User: My target is a DUF7344 domain-containing protein from Halobacteria, and my starting design is a 66-residue minibinder.

Target sequence: MSDDGFRDSGDGNTSESPVPDSITRNQTVTEGLDIVCSLLASPRRRYLLYYLLSLDDAVGELDAAVNAVQAYEAAGNRTDNPPPRESLKIDLHHNHLPRLAETRNCAYDRRRGTIRFTPHPTLEELVEHTRYKELN

Starting binder: MPSIDEKLKELLEIVKKYAPEAYERYFKNASKEEVRERAREIMDMPEPEEIMPYIFAYMLVKLLEQ

Predicted complex (target, then binder):
Amino acid sequence: MSDDGFRDSGDGNTSESPVPDSITRNQTVTEGLDIVCSLLASPRRRYLLYYLLSLDDAVGELDAAVNAVQAYEAAGNRTDNPPPRESLKIDLHHNHLPRLAETRNCAYDRRRGTIRFTPHPTLEELVEHTRYKELN
Amino acid sequence: MPSIDEKLKELLEIVKKYAPEAYERYFKNASKEEVRERAREIMDMPEPEEIMPYIFAYMLVKLLEQ
């Protein structure tokens, strides 16, 4: 569906000005950090962010993200009983990607399954440091 | 125009929210100088046990040295 799903922005992106200036301005630096830290507090969401950071042209796809996160979780957690791929896909599609899009850190086309990574500079900086430490 | 002290207080509240054990161990009741020193020690750990304390240590050092 190529409706005006970017409806609130009109540019095919949900990062319209109505993100309160509070996220990117002086009076809201701490509120912006709370949002960034809440995004980083989920191990699975960190693995998704590492996939997105690895993209050469900042454009990814849900199925590729699922494969990458599955590999990260298998390597990092070494669980005997990893969740099914479809459970992981449902979680990324209904929870983590919408959360990143809501906070304007990506544009997620649910119908096509395409992701454009548009991170806030603070999130991007912290994800780079987290990836370095967490993945070796 | 929050001062560094006000920003530090606010950042420590975020630390307490997301890494309460690290807050209790390293930062609760610590002076600004102690926070700076302990955050640097955490940043310099070669293999942090938990990633959130490392992230907070990075942000604390960045705040307190600039």
């Amino acid at each position: 569906m190529s409706d005006d799903g970017f409806r609130d922005s009109g540019d095919g992106n949900t990062s319209e000005s109505p993100v309160p200036d509070s996220i990117t301005r002086n009076q809201t630096v701490t509120e912006g950090l709370d949002i960034v830290c809440s995004l980083l507090a989920s191990p699975r969401r960190r693995y998704l962010l590492y996939y997105l950071l690895s993209l050469d042209d900042a454009v990814g796809e849900l199925d590729a993200a699922v494969n990458a996160v599955q590999a990260y979780e298998a390597a990092g957690n070494r669980t005997d009983n990893p969740p099914p791929r479809e459970s992981l896909k449902i979680d990324l599609h209904h929870n983590h990607l919408p959360r990143l899009a809501e906070t304007r850190n990506c544009a997620y086309d649910r119908r096509r399954g395409t992701i454009r990574f548009t991170p806030h500079p603070t999130l991007e900086e912290l994800v780079e440091h987290t990836r370095y430490k967490e993945l070796n | 125009m929050p001062s560094i002290d006000e920003k530090l207080k606010e950042l420590l509240e975020i630390v307490k929210k997301y890494a309460p054990e690290a807050y209790e161990r390293y930062f609760k009741n610590a002076s600004k100088e102690e926070v700076r020193e302990r955050a640097r020690e955490i940043m310099d750990m070669p293999e942090p046990e938990e990633i959130m304390p490392y992230i907070f240590a990075y942000m604390l050092v960045k705040l307190l040295e600039q």

How does the binder sit?

Advisor: Every structure and binding outcome here comes from computation, not from measurement. The binder uses two helices. On helix 1, Ile14, Lys17 and Tyr18 meet the target helix carrying Leu33, Asp34, Cys37 and Ser38. On helix 4, Met52 and Phe56 face that same target helix, while Ile51, Tyr54, Ile55, Tyr58 and Met59 lie along another, from target Glu125 to Glu134. This design is the first parent, and a mutant replaces the parent only by outperforming it.

User: What happens with Pro2 to Met and Ile55 to Pro in the binder?

Advisor: Predicted binding is sharply reduced. Ile55 rests against target Leu40, Leu126 and Thr130, whereas proline reaches only Leu40. Proline also lacks a backbone NH and may distort helix 4. Loop position 2 makes no lasting contact either way.

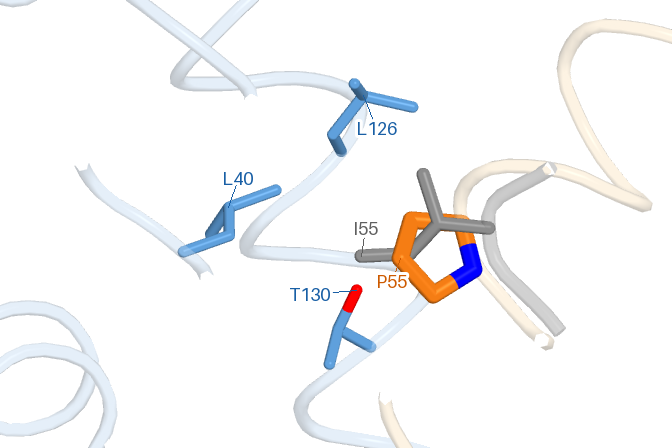
Ile55 to Pro beside target Leu40, Leu126 and Thr130, with the old side chain gray, the new one orange and target residues blue. Dashes in these pictures mark polar contacts in a single prediction; a bond that most other predictions lack is treated as absent in the text.

User: And Glu10 to Gln, Tyr18 to Gln and Ile51 to Leu?

Advisor: This mutant underperforms badly in silico. On helix 1, Gln10 loses the hydrogen bond to target Thr30. Gln18 hydrogen-bonds to target Asp34 and Ser38 but lacks the ring's packing against them. Leu51 keeps target Arg46 and Thr130 while letting go of Lys133 and Glu134. Any of these could contribute.

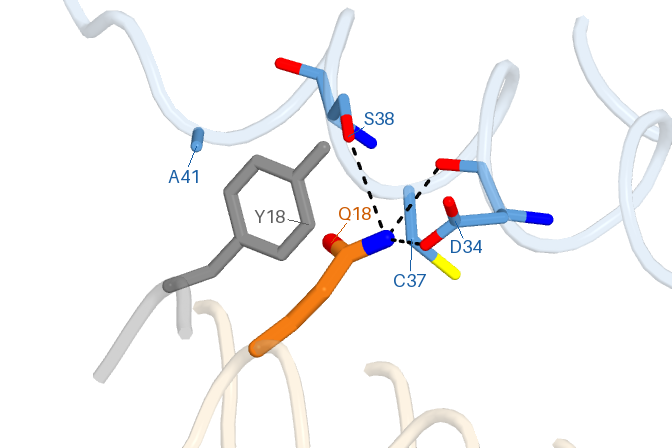
Tyr18 to Gln beside target Asp34, Cys37 and Ser38.

User: What about Pro46 to Val, Ile51 to Leu and Met59 to Phe?

Advisor: The modelled interface deteriorates greatly. Phe59 adds target Leu33 and Thr122 to its Leu126 contact, but Leu51 again misses target Lys133 and Glu134, and binder Ile14 and Ile55 lose some packing. Loop position 46 only grazes the target either way. Isoleucine's branching near the backbone may fit position 51 better.

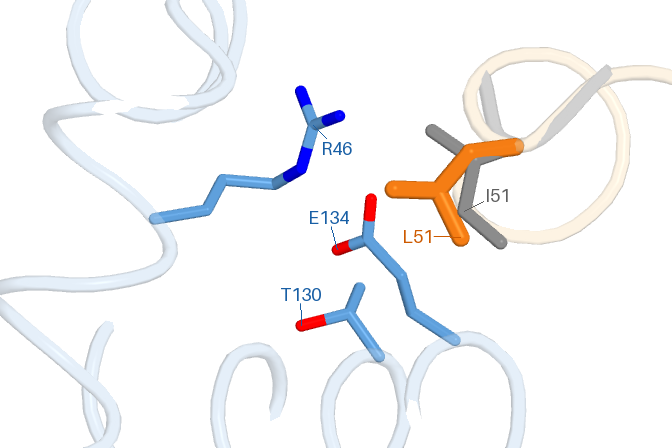
Ile51 to Leu near target Arg46, Thr130 and Glu134, with the parent laid onto the new pose.

User: How do Lys17 to Arg, Tyr18 to Leu and Phe56 to Tyr fare?

Advisor: They bring a large predicted loss. Arg17 preserves the salt bridge to target Asp34, and Tyr56 still touches target Cys37. The likeliest cause is Leu18, which gives up both hydrogen bonds to target Asp34 and packs only against Cys37.

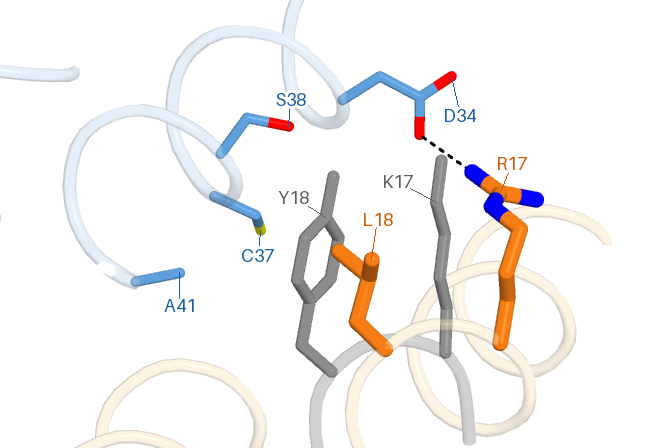
Tyr18 to Leu and Lys17 to Arg beside target Asp34, Cys37 and Ser38.

User: What of Pro46 to Asp, Ile51 to Asp and Tyr54 to Gln?

Advisor: The predicted effect is strongly negative, and the binder cannot be placed reliably. In the parent, Ile51 and Tyr54 together cover target Arg46, His129, Thr130, Lys133 and Glu134. That patch is polar, yet its carbon-rich parts may need larger, more hydrophobic partners.

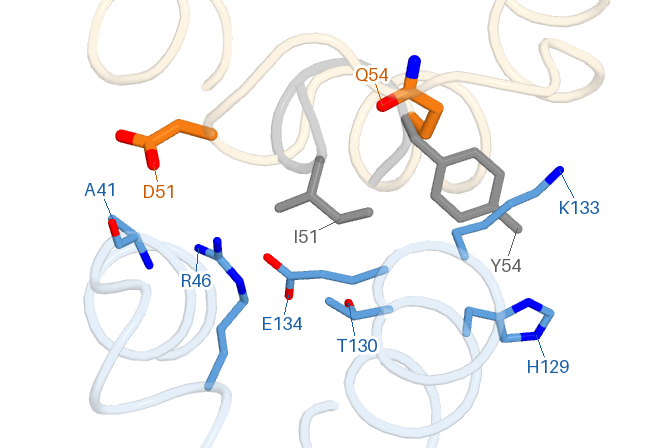
Ile51 to Asp and Tyr54 to Gln, laid onto the parent's pose near target Arg46, His129 and Lys133.

User: And Glu10 to Phe, Lys17 to His and Met59 to Ile?

Advisor: Predicted binding falls steeply. Phe10 trades a hydrogen bond to target Thr30 for packing against Val19 and Thr30, while Ile59 keeps target Leu126. The shorter, mostly neutral His17 loses the salt bridge to target Asp34, and binder Tyr18 loses its bond to that residue's backbone and its contact with target Cys37. Loosening this cluster may explain the drop.

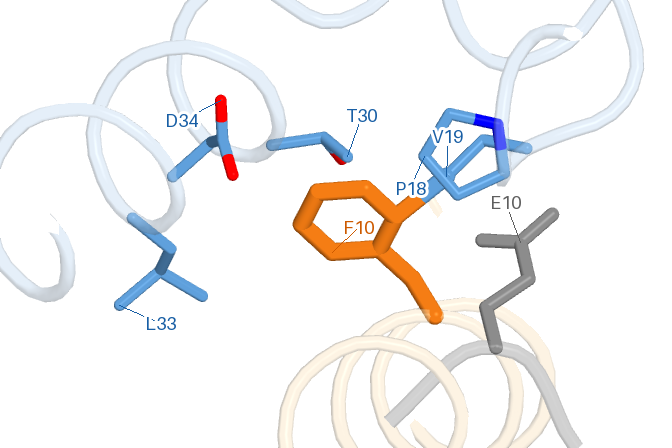
Glu10 to Phe near target Val19 and Thr30.

User: What comes of Lys17 to Ala, Tyr54 to Glu and Tyr58 to Phe?

Advisor: A large predicted loss follows. Ala17 cannot pair with target Asp34, and Phe58 lacks the hydroxyl that bonds to target Glu125 and His129. Glu54 gains a salt bridge to target Lys133 and a hydrogen bond to His129, but these apparently do not compensate.

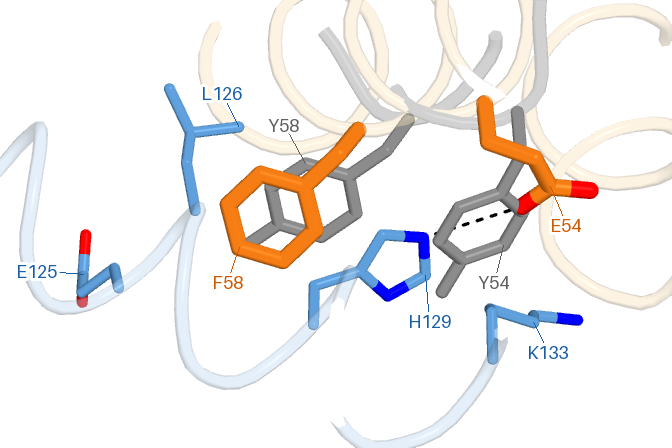
Tyr58 to Phe and Tyr54 to Glu beside target Glu125, His129 and Lys133.

User: What about Pro2 to Met, Lys7 to Phe and Pro48 to Glu?

Advisor: Predicted binding is improved, and this mutant becomes the parent. On helix 1, Lys7 has no stable contact, whereas Phe7 lies against target Leu33. In the loops, Met2 brushes target Thr30, and Glu48 replaces packing against target Lys133 with a backbone hydrogen bond. Binder Ile55 and Tyr58 each lose some packing. Covering a hydrophobic leucine with an aromatic ring plausibly helps, though no mutation is tested alone.

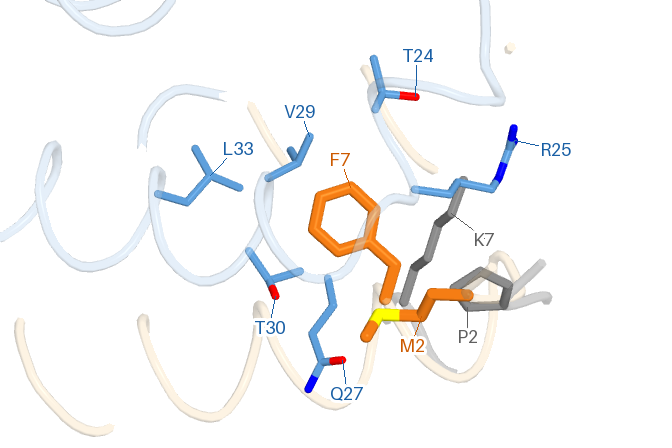
Pro2 to Met and Lys7 to Phe near target Thr30 and Leu33.

User: How do Ile14 to Phe, Met45 to Phe and Gln66 to Trp compare?

Advisor: They underperform the new parent by a wide margin in silico. Phe14 keeps target Leu33 and Asp34 but loses Cys37, and the loop residues Phe45 and Trp66 offer little or no contact. The binder shifts, forming new backbone hydrogen bonds to target Lys133. A ring may be too bulky at position 14.

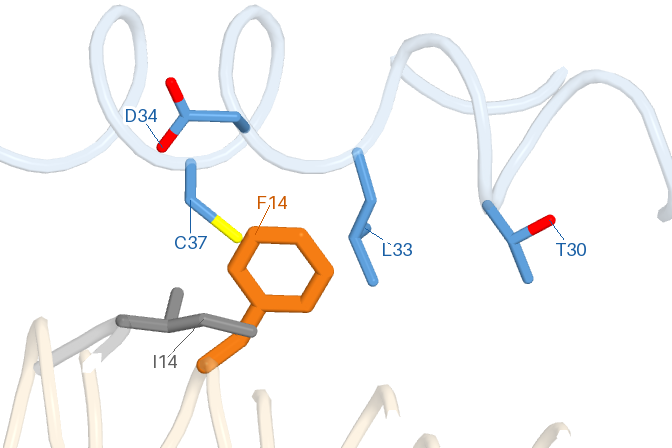
Ile14 to Phe beside target Leu33, Asp34 and Cys37.

User: And Met52 to Glu, Tyr54 to Leu and Ile55 to Leu?

Advisor: The modelled interface deteriorates severely, leaving no trustworthy pose. The parent's Met52 nestles against target Cys37, Leu40 and Ala41, a nonpolar patch where burying a charge would probably be costly. Reshaping binder positions 54 and 55 may add to the damage.

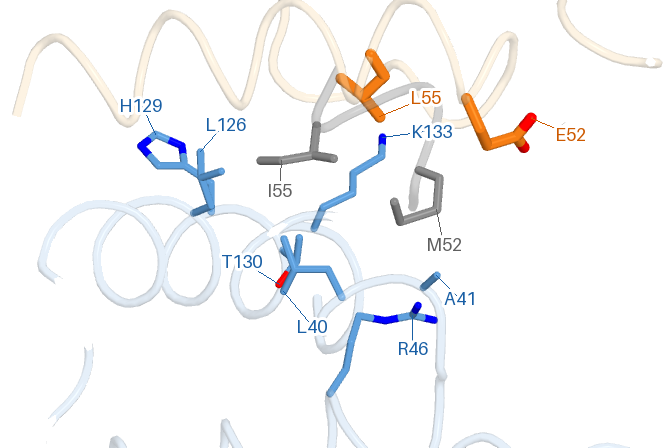
Met52 to Glu and Ile55 to Leu, laid onto the parent's pose near target Leu40, Ala41 and Leu126.

User: What happens with Ile4 to Asp, Ile51 to Trp and Tyr54 to Leu?

Advisor: Predicted binding is greatly reduced. Trp51 reaches target Leu40 but abandons Lys133 and Glu134, and Leu54 loses target His129. Position 4, on helix 1, has no steady partner before or after. Binder Ile14 and Met52 also lose packing, suggesting that tryptophan's bulk disturbs the wider fit.

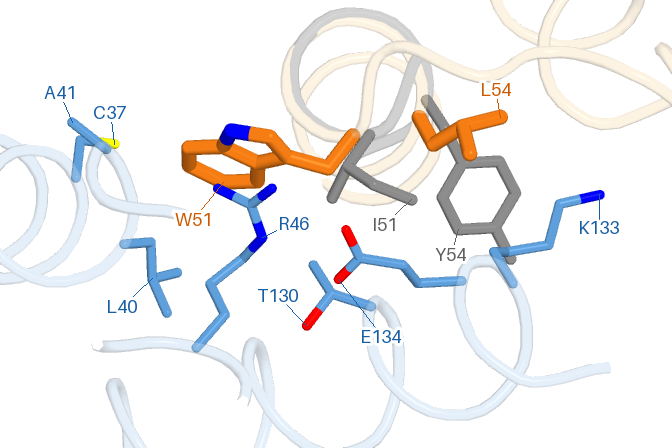
Ile51 to Trp and Tyr54 to Leu near target Leu40, Arg46, Thr130 and Lys133.

User: What about Met2 to Pro, Glu48 to Pro and Phe56 to Lys?

Advisor: The predicted loss is large, and no dependable pose emerges. Both prolines restore starting residues, so suspicion falls on Lys56, which puts a charge where the parent's ring covers target Cys37. The reversions may also contribute.

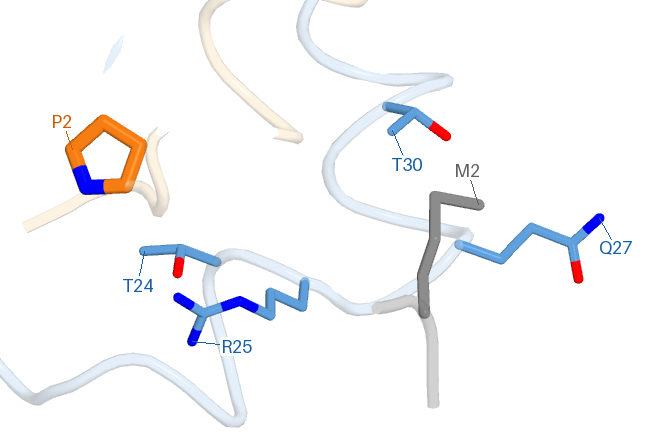
Met2 to Pro, laid onto the parent's pose near target Gln27 and Thr30.

User: And Met1 to Ser with Ile14 to Leu?

Advisor: This pair outperforms the parent in silico, and both mutations carry forward. Ser1 drops the terminal methionine's faint contacts with target Ser22 and Arg25. Leu14 remains a hydrophobic partner for target Leu33 and still touches Asp34, though no longer Cys37. With nothing gained, the contacts do not explain the improvement.

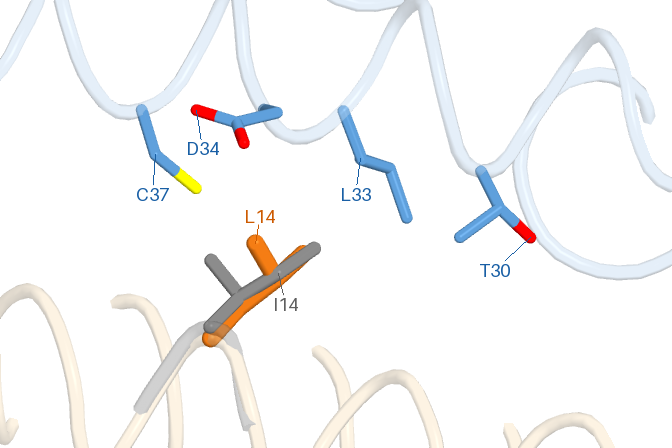
Ile14 to Leu beside target Leu33, Asp34 and Cys37.

User: How does Met2 to Asp with Ile51 to Phe fare?

Advisor: The predicted effect is negative. Asp2 loses a light touch on target Thr30, and Phe51, like tryptophan, gains target Leu40 at the expense of Lys133 and Glu134. The pose moves, binder Met45 loses its backbone bond to target Lys133, and the hydrogen bond to target His129 passes from binder Tyr58 to Tyr54. Position 51 again seems sensitive to shape.

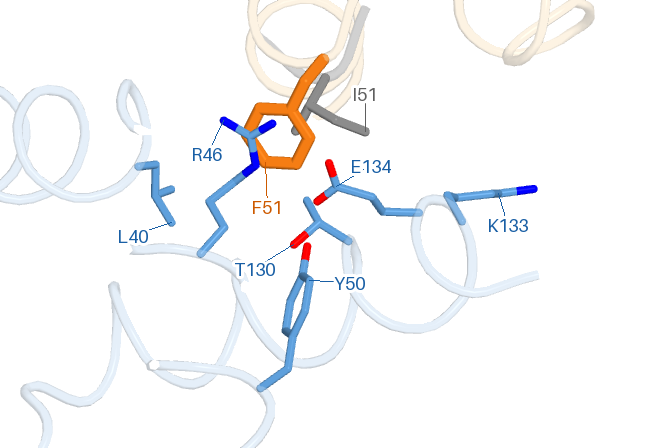
Ile51 to Phe among target Leu40, Arg46, Thr130, Lys133 and Glu134.

User: What of Met2 to Leu, Glu48 to Phe and Gln66 to Arg?

Advisor: Predicted binding drops sharply, and the binder's placement becomes uncertain. All three positions lie in loops and touch the target lightly at most in the parent, so the contacts offer no clear reason.

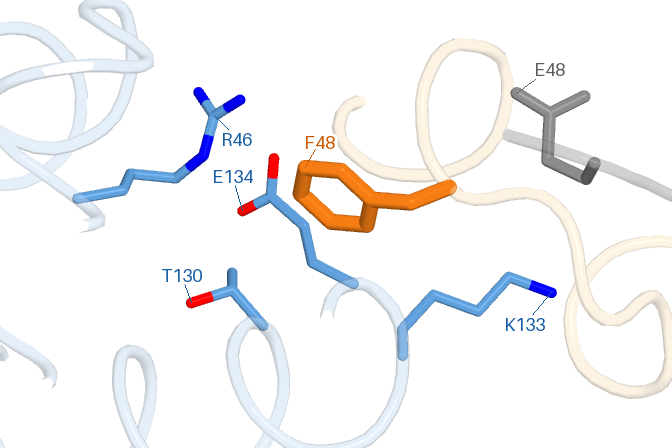
Glu48 to Phe, laid onto the parent's pose near target Arg46, Lys133 and Glu134.

User: And Glu10 to Lys with Lys17 to Arg?

Advisor: The mutant underperforms in silico. Lys10 packs against target Thr30, which Glu10 only skims in this parent, and Arg17 retains the salt bridge to target Asp34. The loss is not evident from these contacts.

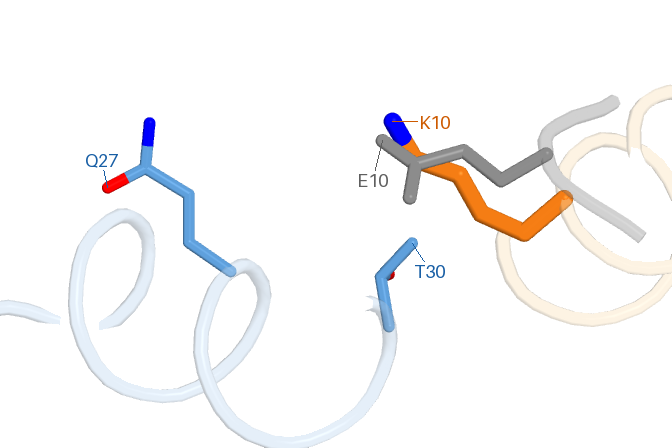
Glu10 to Lys beside target Gln27 and Thr30.

User: What about Tyr18 to Gln with Gln66 to Glu?

Advisor: The modelled interface deteriorates markedly. Gln18 hydrogen-bonds to target Asp34 and Ser38 but packs only against Cys37, whereas tyrosine also covers Asp34, Ser38 and Ala41. Since binder position 66 makes no stable contact either way, hydrogen bonds alone probably cannot replace the ring.

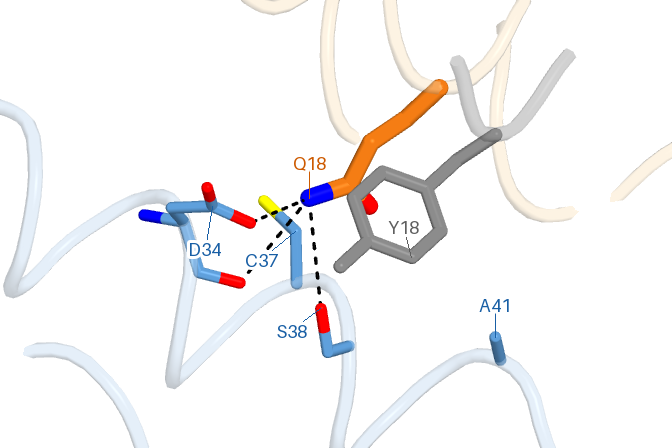
Tyr18 to Gln beside target Asp34, Cys37, Ser38 and Ala41.

User: What happens with Tyr18 to Phe and Leu63 to Gly?

Advisor: The predicted effect is strongly negative. Phe18 keeps most of the ring's packing but loses target Ala41 and both hydrogen bonds to Asp34, which suggests that the hydroxyl matters too. However, Gly63, which merely grazes target Arg25, could also destabilize helix 4.

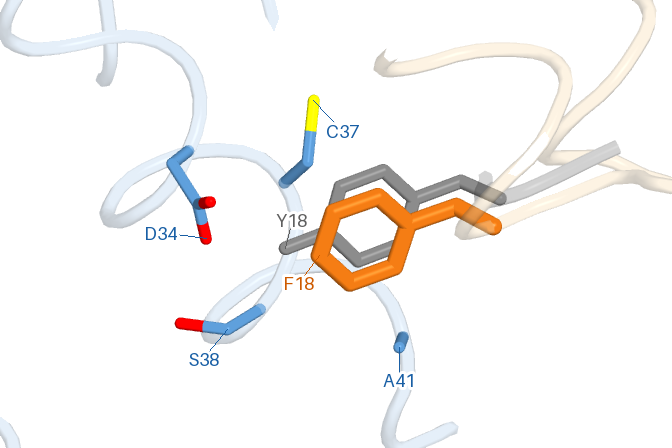
Tyr18 to Phe beside target Asp34, Cys37, Ser38 and Ala41.

User: Which design is best overall, and what does this target want?

Advisor: The best carries Met1 to Ser, Pro2 to Met, Lys7 to Phe, Ile14 to Leu and Pro48 to Glu. Its predicted binding is improved over the start, and its interface is modelled with confidence.

Final binder: SMSIDEFLKELLELVKKYAPEAYERYFKNASKEEVRERAREIMDMPEEEEIMPYIFAYMLVKLLEQ

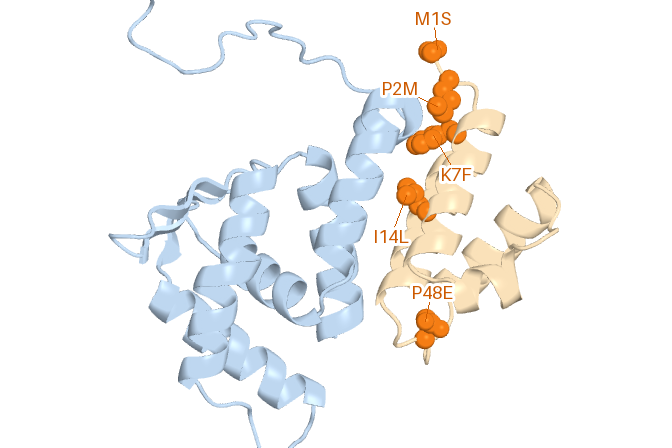
The final complex, with the target pale blue, the binder pale orange and side chains that differ from the start as orange spheres.

Because the mutations come in groups, the preferences at each position are inferences. On binder helix 1, the predictions favor hydrophobic Phe7 and Leu14 over target Leu33, a positive Lys17 beside target Asp34, and Tyr18, which offers both a ring for packing and a hydroxyl for that aspartate.

On helix 4, they favor a compact, branched Ile51 among target Arg46, Thr130, Lys133 and Glu134. Nonpolar Met52 and Phe56 suit the patch around target Cys37, as Ile55 and Met59 suit target Leu126. Tyr54 and Tyr58 supply rings against target His129, with Tyr58 also hydrogen-bonding to it and to target Glu125.

The predictions disfavor charges at binder positions 51, 52 and 56, aromatic bulk at 14 and 51, proline or glycine within helix 4, and replacements for Tyr18 that keep only its ring or only its hydrogen bonds.